# Mutating an antibody Fv against a DNA-binding response regulator

The target, a DNA-binding response regulator from Alphaproteobacteria: MRILIADDHDLVLDAVRSLLEHELPDADISVARNGDDLRTSLATQDPEFDLALIDLRMPGITGVQDIKDLIAEFPEQRFAILSGVAGQMEIAALMESGARGFIPKTMPGDGLVAAVRLILAGQVFTPTQSETDSGADGAALTPREREVLFCLQRGESNKQIARVLDIQETTVKLHLRSLALKLEARNRTEVVVKAIQSGLIA

The starting Fv, numbered sequentially along each chain: VH: EVQLQESGPGLAKPSQTLSLTCSVTGSSVTGDEINWIRKFPGNKLEYMGYIDYDGDTYYNPSLKSQISITRDTSKNHYYLQLNSVTTEDTATYYCARESEDVIDDEVWGTGTTVTVSS VL: DIVLTQSPASLPVSLGQRATISCRASKSLTFDGLVALHWYQQKPGQPPKPLIYLGKALASGVPARFSGSGSGTDFTLNIHPVEEEDAATYYCQHESDYLATFGGGTKLEIK

Here is the predicted structure of the unmutated complex.
Amino acid sequence: MRILIADDHDLVLDAVRSLLEHELPDADISVARNGDDLRTSLATQDPEFDLALIDLRMPGITGVQDIKDLIAEFPEQRFAILSGVAGQMEIAALMESGARGFIPKTMPGDGLVAAVRLILAGQVFTPTQSETDSGADGAALTPREREVLFCLQRGESNKQIARVLDIQETTVKLHLRSLALKLEARNRTEVVVKAIQSGLIA
Amino acid sequence: EVQLQESGPGLAKPSQTLSLTCSVTGSSVTGDEINWIRKFPGNKLEYMGYIDYDGDTYYNPSLKSQISITRDTSKNHYYLQLNSVTTEDTATYYCARESEDVIDDEVWGTGTTVTVSS
Amino acid sequence: DIVLTQSPASLPVSLGQRATISCRASKSLTFDGLVALHWYQQKPGQPPKPLIYLGKALASGVPARFSGSGSGTDFTLNIHPVEEEDAATYYCQHESDYLATFGGGTKLEIK
């Protein structure tokens, strides 16, 4: 079976490839690091990949509309989204566009493999919408904190995050302080690093 | 270690322009986000305004006709001007630094006292 | 334009007792699940320093005898047990996109 992974982060690609090769030994894993390479791989693969796992945010893929365009361009290709941060509205829009699943990068490795197996078997996978058991001590990230964290991973400033999320810069600062407390981080870089290490984002 | 030091004239006369400098040392960034705060006799604090790392300025509306904040990033100096001062502007003036990069590491200068009297 | 009203203005307290300082906001400071109110301590001869973030989170190096609580418009700083080094003026603070607003301050005095 042939699986394509599209993500611009080498560590994410290496981790997911290694995990899938170990747990799915019959899988041939291809990679793409941007939207152009992704489209080239999809266009030249015959027969199509059994599954394409696409990051929602990378060069050439900036959100739901780009995924809709991909699904329309390659209607026979099975797509699933592998992403760190997405709101419930984004996830719903992706599933309505024909994506076969949404796999959070925060999912433990055995959960990721299980999700991939379900999608390959023809099932649709989405994460649960319920709050986690960790809410009382603040260990779980809120949806807004997850959106801010994704912007931080892209290197966006507080002003840029405020524009992207349509909130005040002081609100961005408050969410960043809450993230830093939850992750025991001292700076923006450490927030991102600890979030990646904890599986909260890729 | 980031350190801030305010400097100014100590004494000013009514109707003059007050000019203060905040010198920042130990910062690894080219520009900091610098806030100006003053403490009046009687211990009340008033936030005056700030200059962000892009050089954009934001002023307390009660002061916006009098205040100007500028910077020289090559020297890591930040400047406060307050025009047309009165005795009500007698205060200890502080600069305080925030970094977009460092969280929970707000640093204040030691303050400089300015007395406005004739 | 949010107004922060602190009470009391002056608080004499004996060593080992509890000090309770109130801050009331003219509008709710709770949004997106966060409390947008902070506390500062200014000891004599020193600049103000952060004490509590987000209504309850202790700033770096702040001992556990300090605590913050409250939501909406009513907030409280507690110190228990009060120690000699706690003699200071305490301020609540809220920050908007372009302004910080301070409460009027509470001077804690050790009897």

All structures and binding effects here are model predictions, so experiments might show something different.

## The VH loops and CDR-L3

How is predicted binding affected by VH D54G with VL Y53W/D97L?

Result: It isn't, really, and the starting design remains the parent. VH Gly54 gives up a CDR-H2 salt bridge to target Lys159, while VL Leu97 drops the CDR-L3 hydrogen bonds to target Thr170. In the framework, VL Trp53 lies against target Arg177 as the tyrosine did. The lysine's other partners, VH Asp52 and Asp56, may cushion the loss.

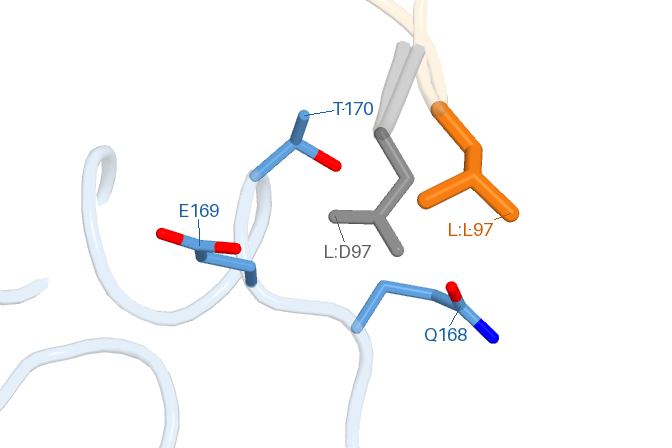
VL D97L near target Gln168, Glu169 and Thr170, with the old side chain gray, the new one orange and the target's residues blue. Each close-up shows one of several predicted models, with close polar atoms joined by dashes; the text counts only contacts that most of the models share.

Would you expect VH E33A/E98R/I103L to loosen the Fv's hold on the target?

Result: Yes, the modelled hold loosens, so the parent stays. VH Glu33 in CDR-H1 and VH Glu98 in CDR-H3 both form salt bridges with target Lys173, and neither replacement keeps a steady contact. VH Leu103 retains much of the isoleucine's packing. Stripping the lysine of these partners, and swapping one for a like charge, is the likelier cost.

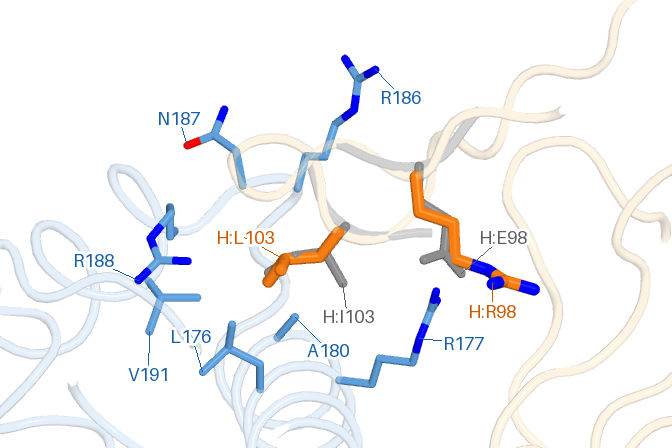
VH I103L and E98R, with target Leu176, Arg177, Ala180 and Asn187.

Is the VH Y53Q plus VL S96T mutant predicted to be affinity-enhancing, affinity-reducing or neutral?

Result: Neutral, and the parent is unchanged. VH Tyr53 only grazes target Ser157, and glutamine makes no lasting contact. VL residue 96 skims target Thr170 as either serine or threonine, so little seems to be at stake.

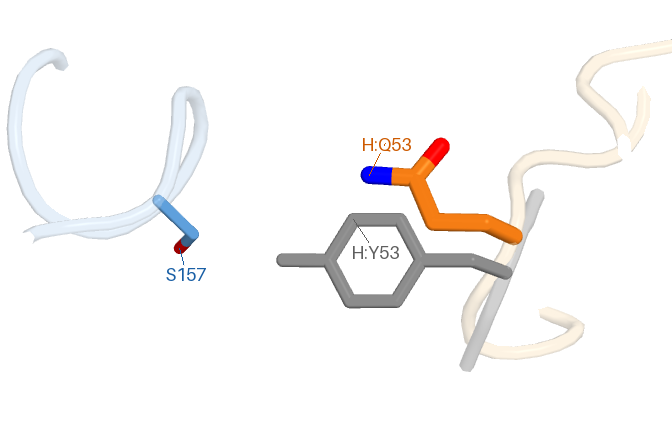
VH Y53Q beside target Ser157.

Gain, loss or no change in predicted binding from VH D104L with VL D97N?

Result: Gain, and this mutant becomes the parent. In CDR-H3, VH Asp104 hardly reaches target Arg177, whereas leucine nestles against Arg177, Ala180 and Leu181, a helical surface that plausibly suits a nonpolar group. VL Asn97 hydrogen-bonds to target Gln168 in place of Thr170. Target Arg177 also acquires a salt bridge from VH Glu98 and a hydrogen bond from VL His38. The two mutations' shares cannot be separated.

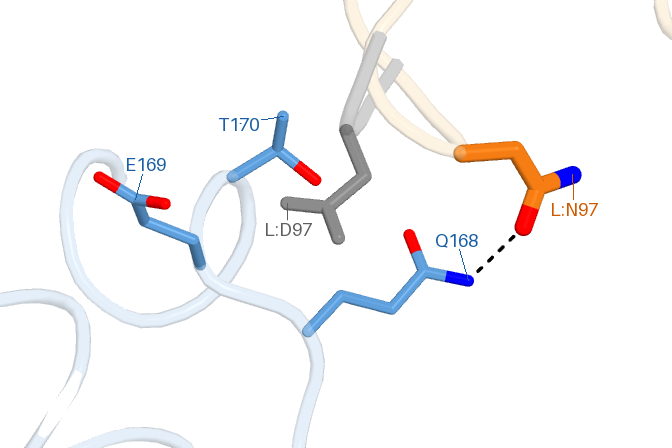
VL D97N beside target Gln168, Glu169 and Thr170.

Before VH D52Q/I103D with VL N97S goes on an order sheet, is it predicted to hurt binding?

Result: Yes, binding suffers in the model, and the parent stays. VH Asp103 loses the isoleucine's packing against target Leu176, Arg177, Ala180, Asn187 and Arg188, along with its backbone bond to Arg186. A carboxylate probably fits this partly nonpolar site poorly. However, VH Gln52 also trades a salt bridge with target Lys159 for hydrogen bonds, and VL Ser97 lets go of target Gln168.

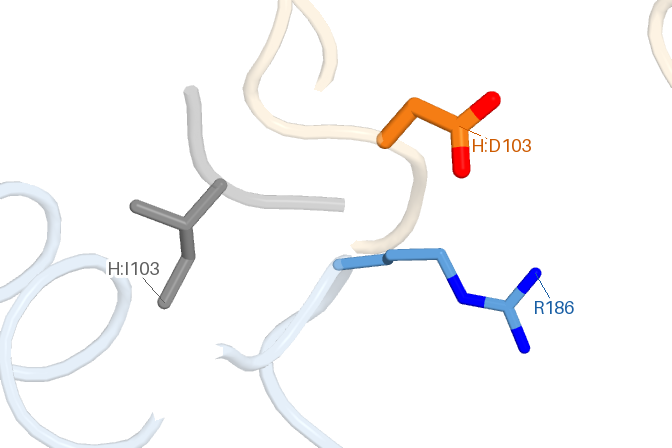
VH I103D near target Arg186, with the old binder overlaid on the new pose.

## CDR-L1, CDR-L2 and the VH contacts

How does predicted binding respond to VH E33L with VL D32Y?

Result: Negatively, so neither mutation is kept. VH Leu33 cannot maintain the salt bridge to target Lys173. VL Asp32 in CDR-L1 lightly brushes target Arg144 and His175, but the pose shifts and tyrosine settles on a different patch, including target Val16, Leu19, Pro104 and Met107. That new packing apparently fails to offset the disruption.

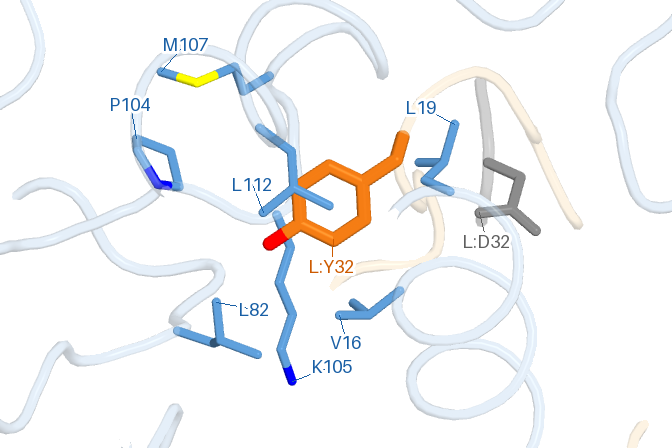
VL D32Y among target Val16, Leu19, Pro104 and Met107, with the old binder overlaid on the new pose.

Should VH D54T with VL L54Y be expected to loosen the hold?

Result: Yes, the predicted hold is far weaker, and the parent stands. VH Thr54 touches target Lys159 without a salt bridge, though the earlier glycine mutant tolerates losing that bridge. Suspicion therefore falls on CDR-L2, where VL Leu54 rests on target Leu174, Ser178 and Leu181. Tyrosine adds contact with target Arg177 and a hydrogen bond to the Leu174 backbone, but VL His38 loses its bond to Arg177. The ring may crowd this spot.

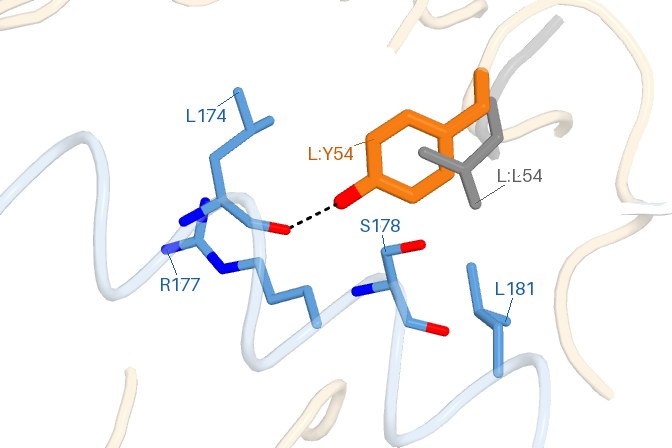
VL L54Y against target Leu174, Arg177, Ser178 and Leu181, with the old binder overlaid on the new pose.

Classify the predicted effect of VH E100D/I103W: affinity-enhancing, affinity-reducing or neutral?

Result: Affinity-reducing, and the mutant is set aside. VH Asp100 keeps the glutamate's hydrogen bond to target Asn158 and adds a salt bridge to Arg188. VH Trp103 reaches target Leu152 and Val191, but leaves Arg177 and Ala180 and loses the backbone bond to Arg186. Its bulk may unseat the loop.

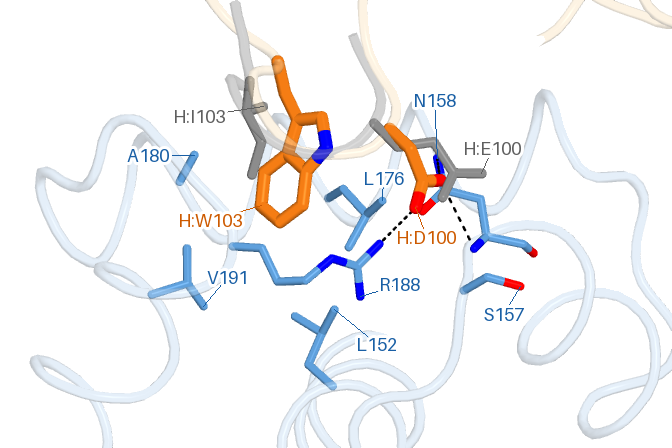
VH I103W and E100D, with target Leu152, Asn158, Leu176, Arg188 and Val191.

Does the model give a gain, a loss or no change for VL D32E/Y98R?

Result: No real change, so the parent stays. The longer VL Glu32 forms a salt bridge with target Arg144 and a hydrogen bond with His175. VL Arg98, like the tyrosine, only skirts target Glu169 and Thr170. The contacts do not explain why the new bonds bring no benefit.

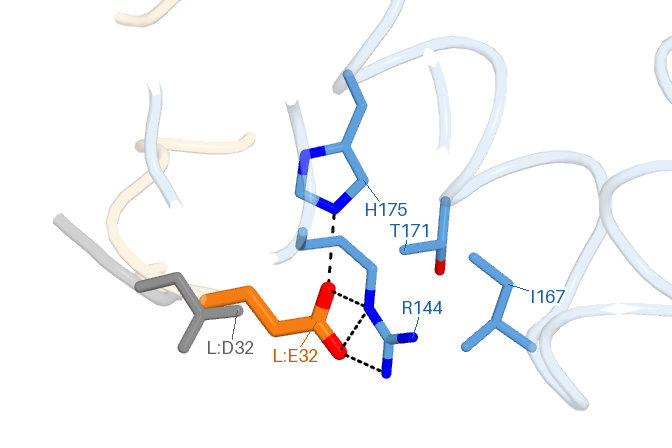
VL D32E near target Arg144, Thr171 and His175, with the old binder overlaid on the new pose.

Before anyone orders VH I103M with VL L54K/S96F, does the model say it harms binding?

Result: Yes, predicted binding suffers badly, and the parent is retained. The mutant has no reliable placement on the target, so its contacts cannot be read. VH Ile103 and VL Leu54 both supply close packing in the parent, and a lysine at VL 54 might be repelled by target Arg177. Phenylalanine also adds bulk at VL 96, leaving the cause unresolved.

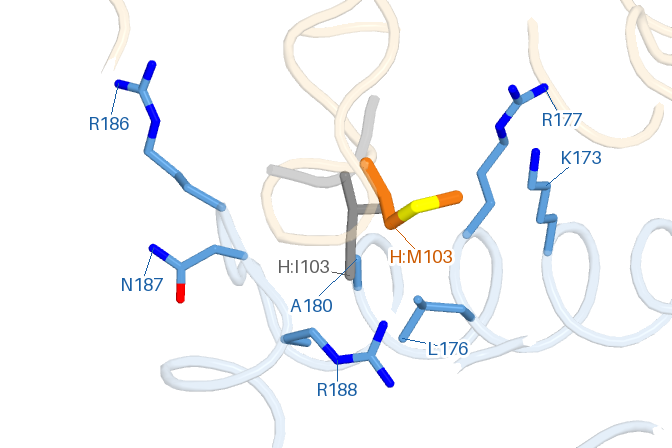
VH I103M, with target Leu176, Arg177, Ala180 and Arg186.

What does VH D54E/V102T do to predicted binding?

Result: Very little, and the parent carries on. VH Glu54 preserves the salt bridge to target Lys159, which seems to accept either acid. In CDR-H3, VH Thr102 stays at the fringe of target Arg186 and Asn187, as valine does.

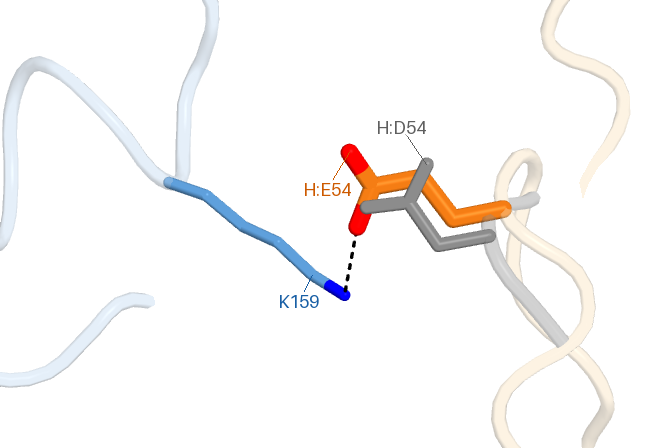
VH D54E beside target Lys159.

## Around target Leu174 and Arg177

Would you expect VL E95T/L99P to loosen the Fv's grip?

Result: No, the modelled grip tightens, making this mutant the parent. In CDR-L3, VL Thr95 gives up the glutamate's salt bridge to target Arg177, and VL residue 99 has no steady target contact before or after. Meanwhile VL Tyr53 and Leu54 regain contact with Arg177, and VL Phe31 meets target Leu174. The benefit may be indirect, through repacking or a stiffer loop.

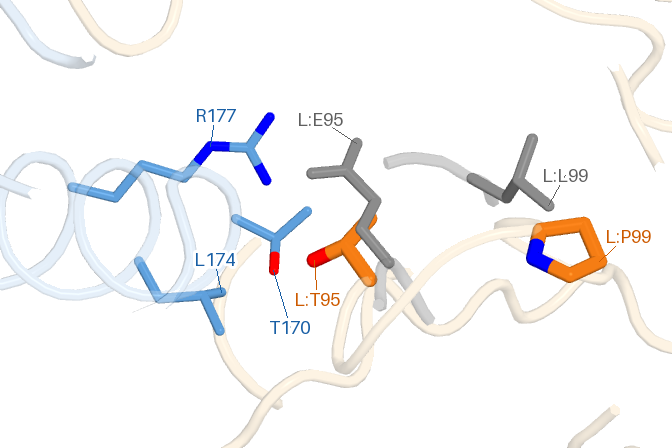
VL E95T and L99P, with target Thr170, Leu174 and Arg177.

Would you class VL A36L/Y53L as affinity-enhancing, affinity-reducing or neutral in the model?

Result: Strongly affinity-reducing, so the parent stays. VL Leu36 in CDR-L1 meets target Leu174 just as alanine does, while VL Leu53 loses the tyrosine's contact with target Arg177. The bonds from VH Glu98 to target Lys173 and from VL His38 to Arg177 also disappear. Crowding at VL 36, loss of the ring at VL 53, or both could be responsible.

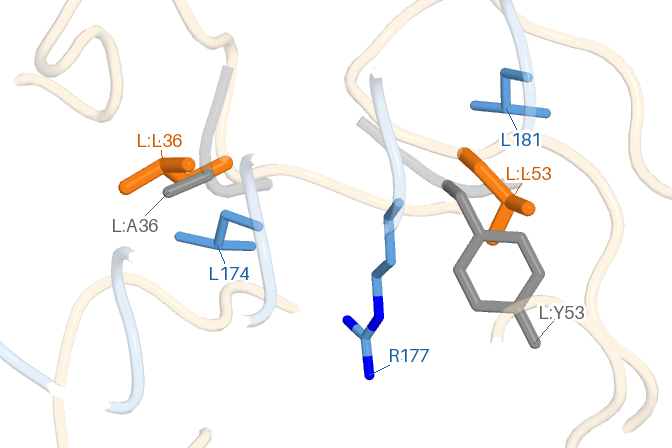
VL A36L and Y53L, with target Leu174, Arg177 and Leu181.

Predicted gain, loss or no change from VH I103L/E106D?

Result: No change, and neither mutation is carried forward. VH Leu103 keeps target Leu176, Ala180 and Asn187 and the backbone bond to Arg186, though it loses Arg177 and Arg188. VH Asp106 turns a glancing contact with target Arg177 into a salt bridge. Leucine looks tolerable here, which supports blaming the lost glutamates in VH E33A/E98R/I103L.

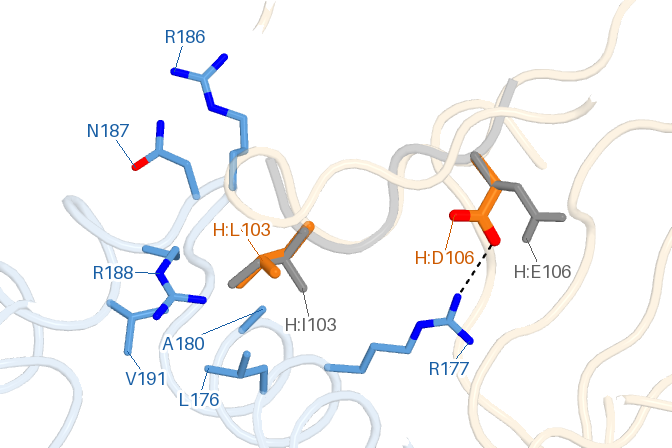
VH I103L and E106D, with target Leu176, Arg177, Ala180 and Asn187.

If VL Y53H/S96G were up for ordering, would you expect it to hurt binding?

Result: No, it is predicted to be essentially neutral, and the parent remains. VL His53 touches target Leu181 instead of Arg177, and VL Gly96 makes a backbone hydrogen bond to target Thr170. The changes may balance, and direct contact between VL 53 and the arginine appears dispensable.

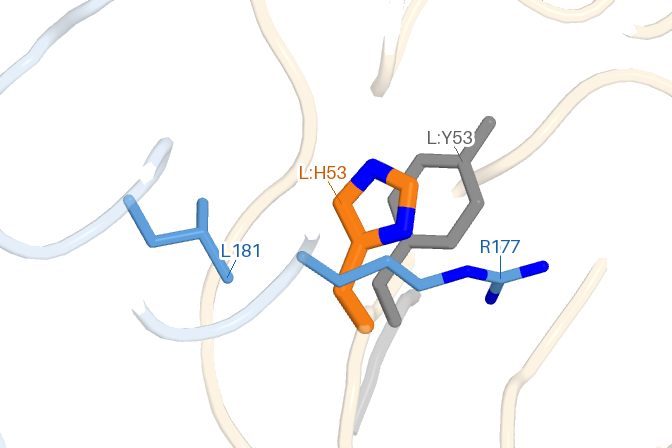
VL Y53H near target Arg177 and Leu181.

How is predicted binding affected by VH V102L with VL F31V/A59L?

Result: Positively, and this mutant takes over as the parent. The smaller VL Val31 keeps the phenylalanine's contacts with target Thr171 and Leu174. VL Leu59 in CDR-L2 just reaches target Leu181, and VH Leu102 remains peripheral. Elsewhere, VH Glu106 replaces VH Glu98 in pairing with target Arg177, and VH Leu104 regains target Ala180. The fit may settle better overall, but the contacts single out no mutation.

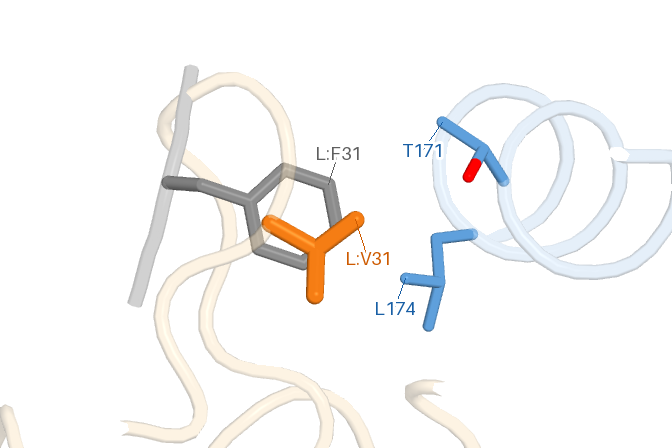
VL F31V against target Thr171 and Leu174.

Is VL L34R/L54Y expected to loosen the hold on the target?

Result: Yes, the modelled hold loosens greatly, and the parent stays. VL Leu34 lies across target Leu174, His175 and Ser178. Arginine gains a salt bridge to target Glu145, but leaves His175 and approaches the like-charged Lys182. VL Tyr54 hydrogen-bonds to the target's backbone, and VL His38 again loses target Arg177. That recurrence suggests the tyrosine fits poorly despite its added contacts.

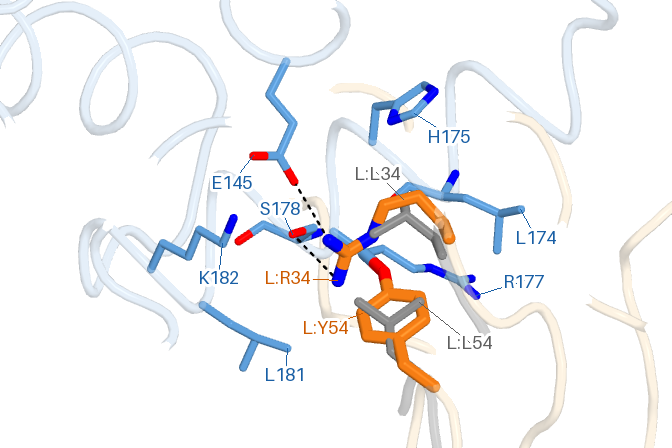
VL L34R and L54Y, with target Glu145, Leu174, Arg177, Ser178 and Lys182.

## The interface as a whole

The best design carries VH V102L/D104L and VL F31V/A59L/E95T/D97N/L99P. Its interface is modelled with confidence, and it is predicted to bind far better than the starting Fv.

Its sequence: VH: EVQLQESGPGLAKPSQTLSLTCSVTGSSVTGDEINWIRKFPGNKLEYMGYIDYDGDTYYNPSLKSQISITRDTSKNHYYLQLNSVTTEDTATYYCARESEDLILDEVWGTGTTVTVSS VL: DIVLTQSPASLPVSLGQRATISCRASKSLTVDGLVALHWYQQKPGQPPKPLIYLGKALLSGVPARFSGSGSGTDFTLNIHPVEEEDAATYYCQHTSNYPATFGGGTKLEIK

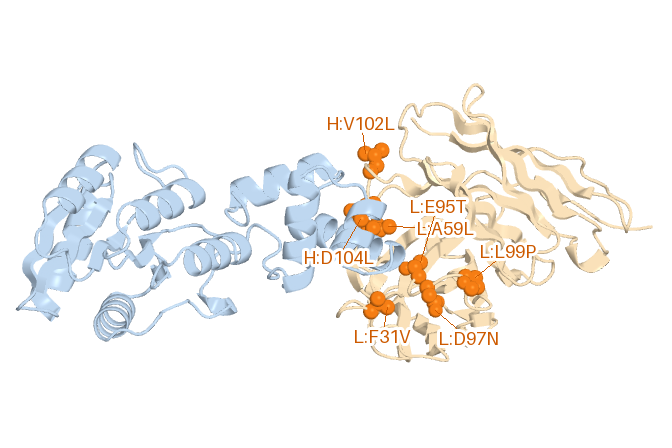
The whole final complex, with the target pale blue, the binder pale orange and side chains that differ from the start as orange spheres.

The predictions favor acidic side chains facing the target's basic ones. VH Glu33 and Glu98 pair with target Lys173, and every mutant that removes VH Glu33 fares worse. VH Asp52, Asp54 and Asp56 surround target Lys159, with VH 54 apparently flexible. VH Glu106 and VL His38 hold target Arg177, and VL Asp32 meets target Arg144.

They also favor modest aliphatic side chains along the target helix from Leu174 to Leu181: isoleucine or leucine at VH 103, whose backbone bonds to target Arg186, leucine at VH 104, VL 34 and VL 54, and alanine at VL 36. VL 53 accepts several aromatic rings, and the improved CDR-L3 carries VL Thr95, Asn97 and Pro99.

Since the mutations come in groups, each warning is an inference. The predictions argue against charge or great bulk at VH 103, tyrosine or lysine at VL 54, tyrosine at VL 32, arginine at VL 34, paired leucines at VL 36 and 53, and leaving target Lys173 without an acidic partner.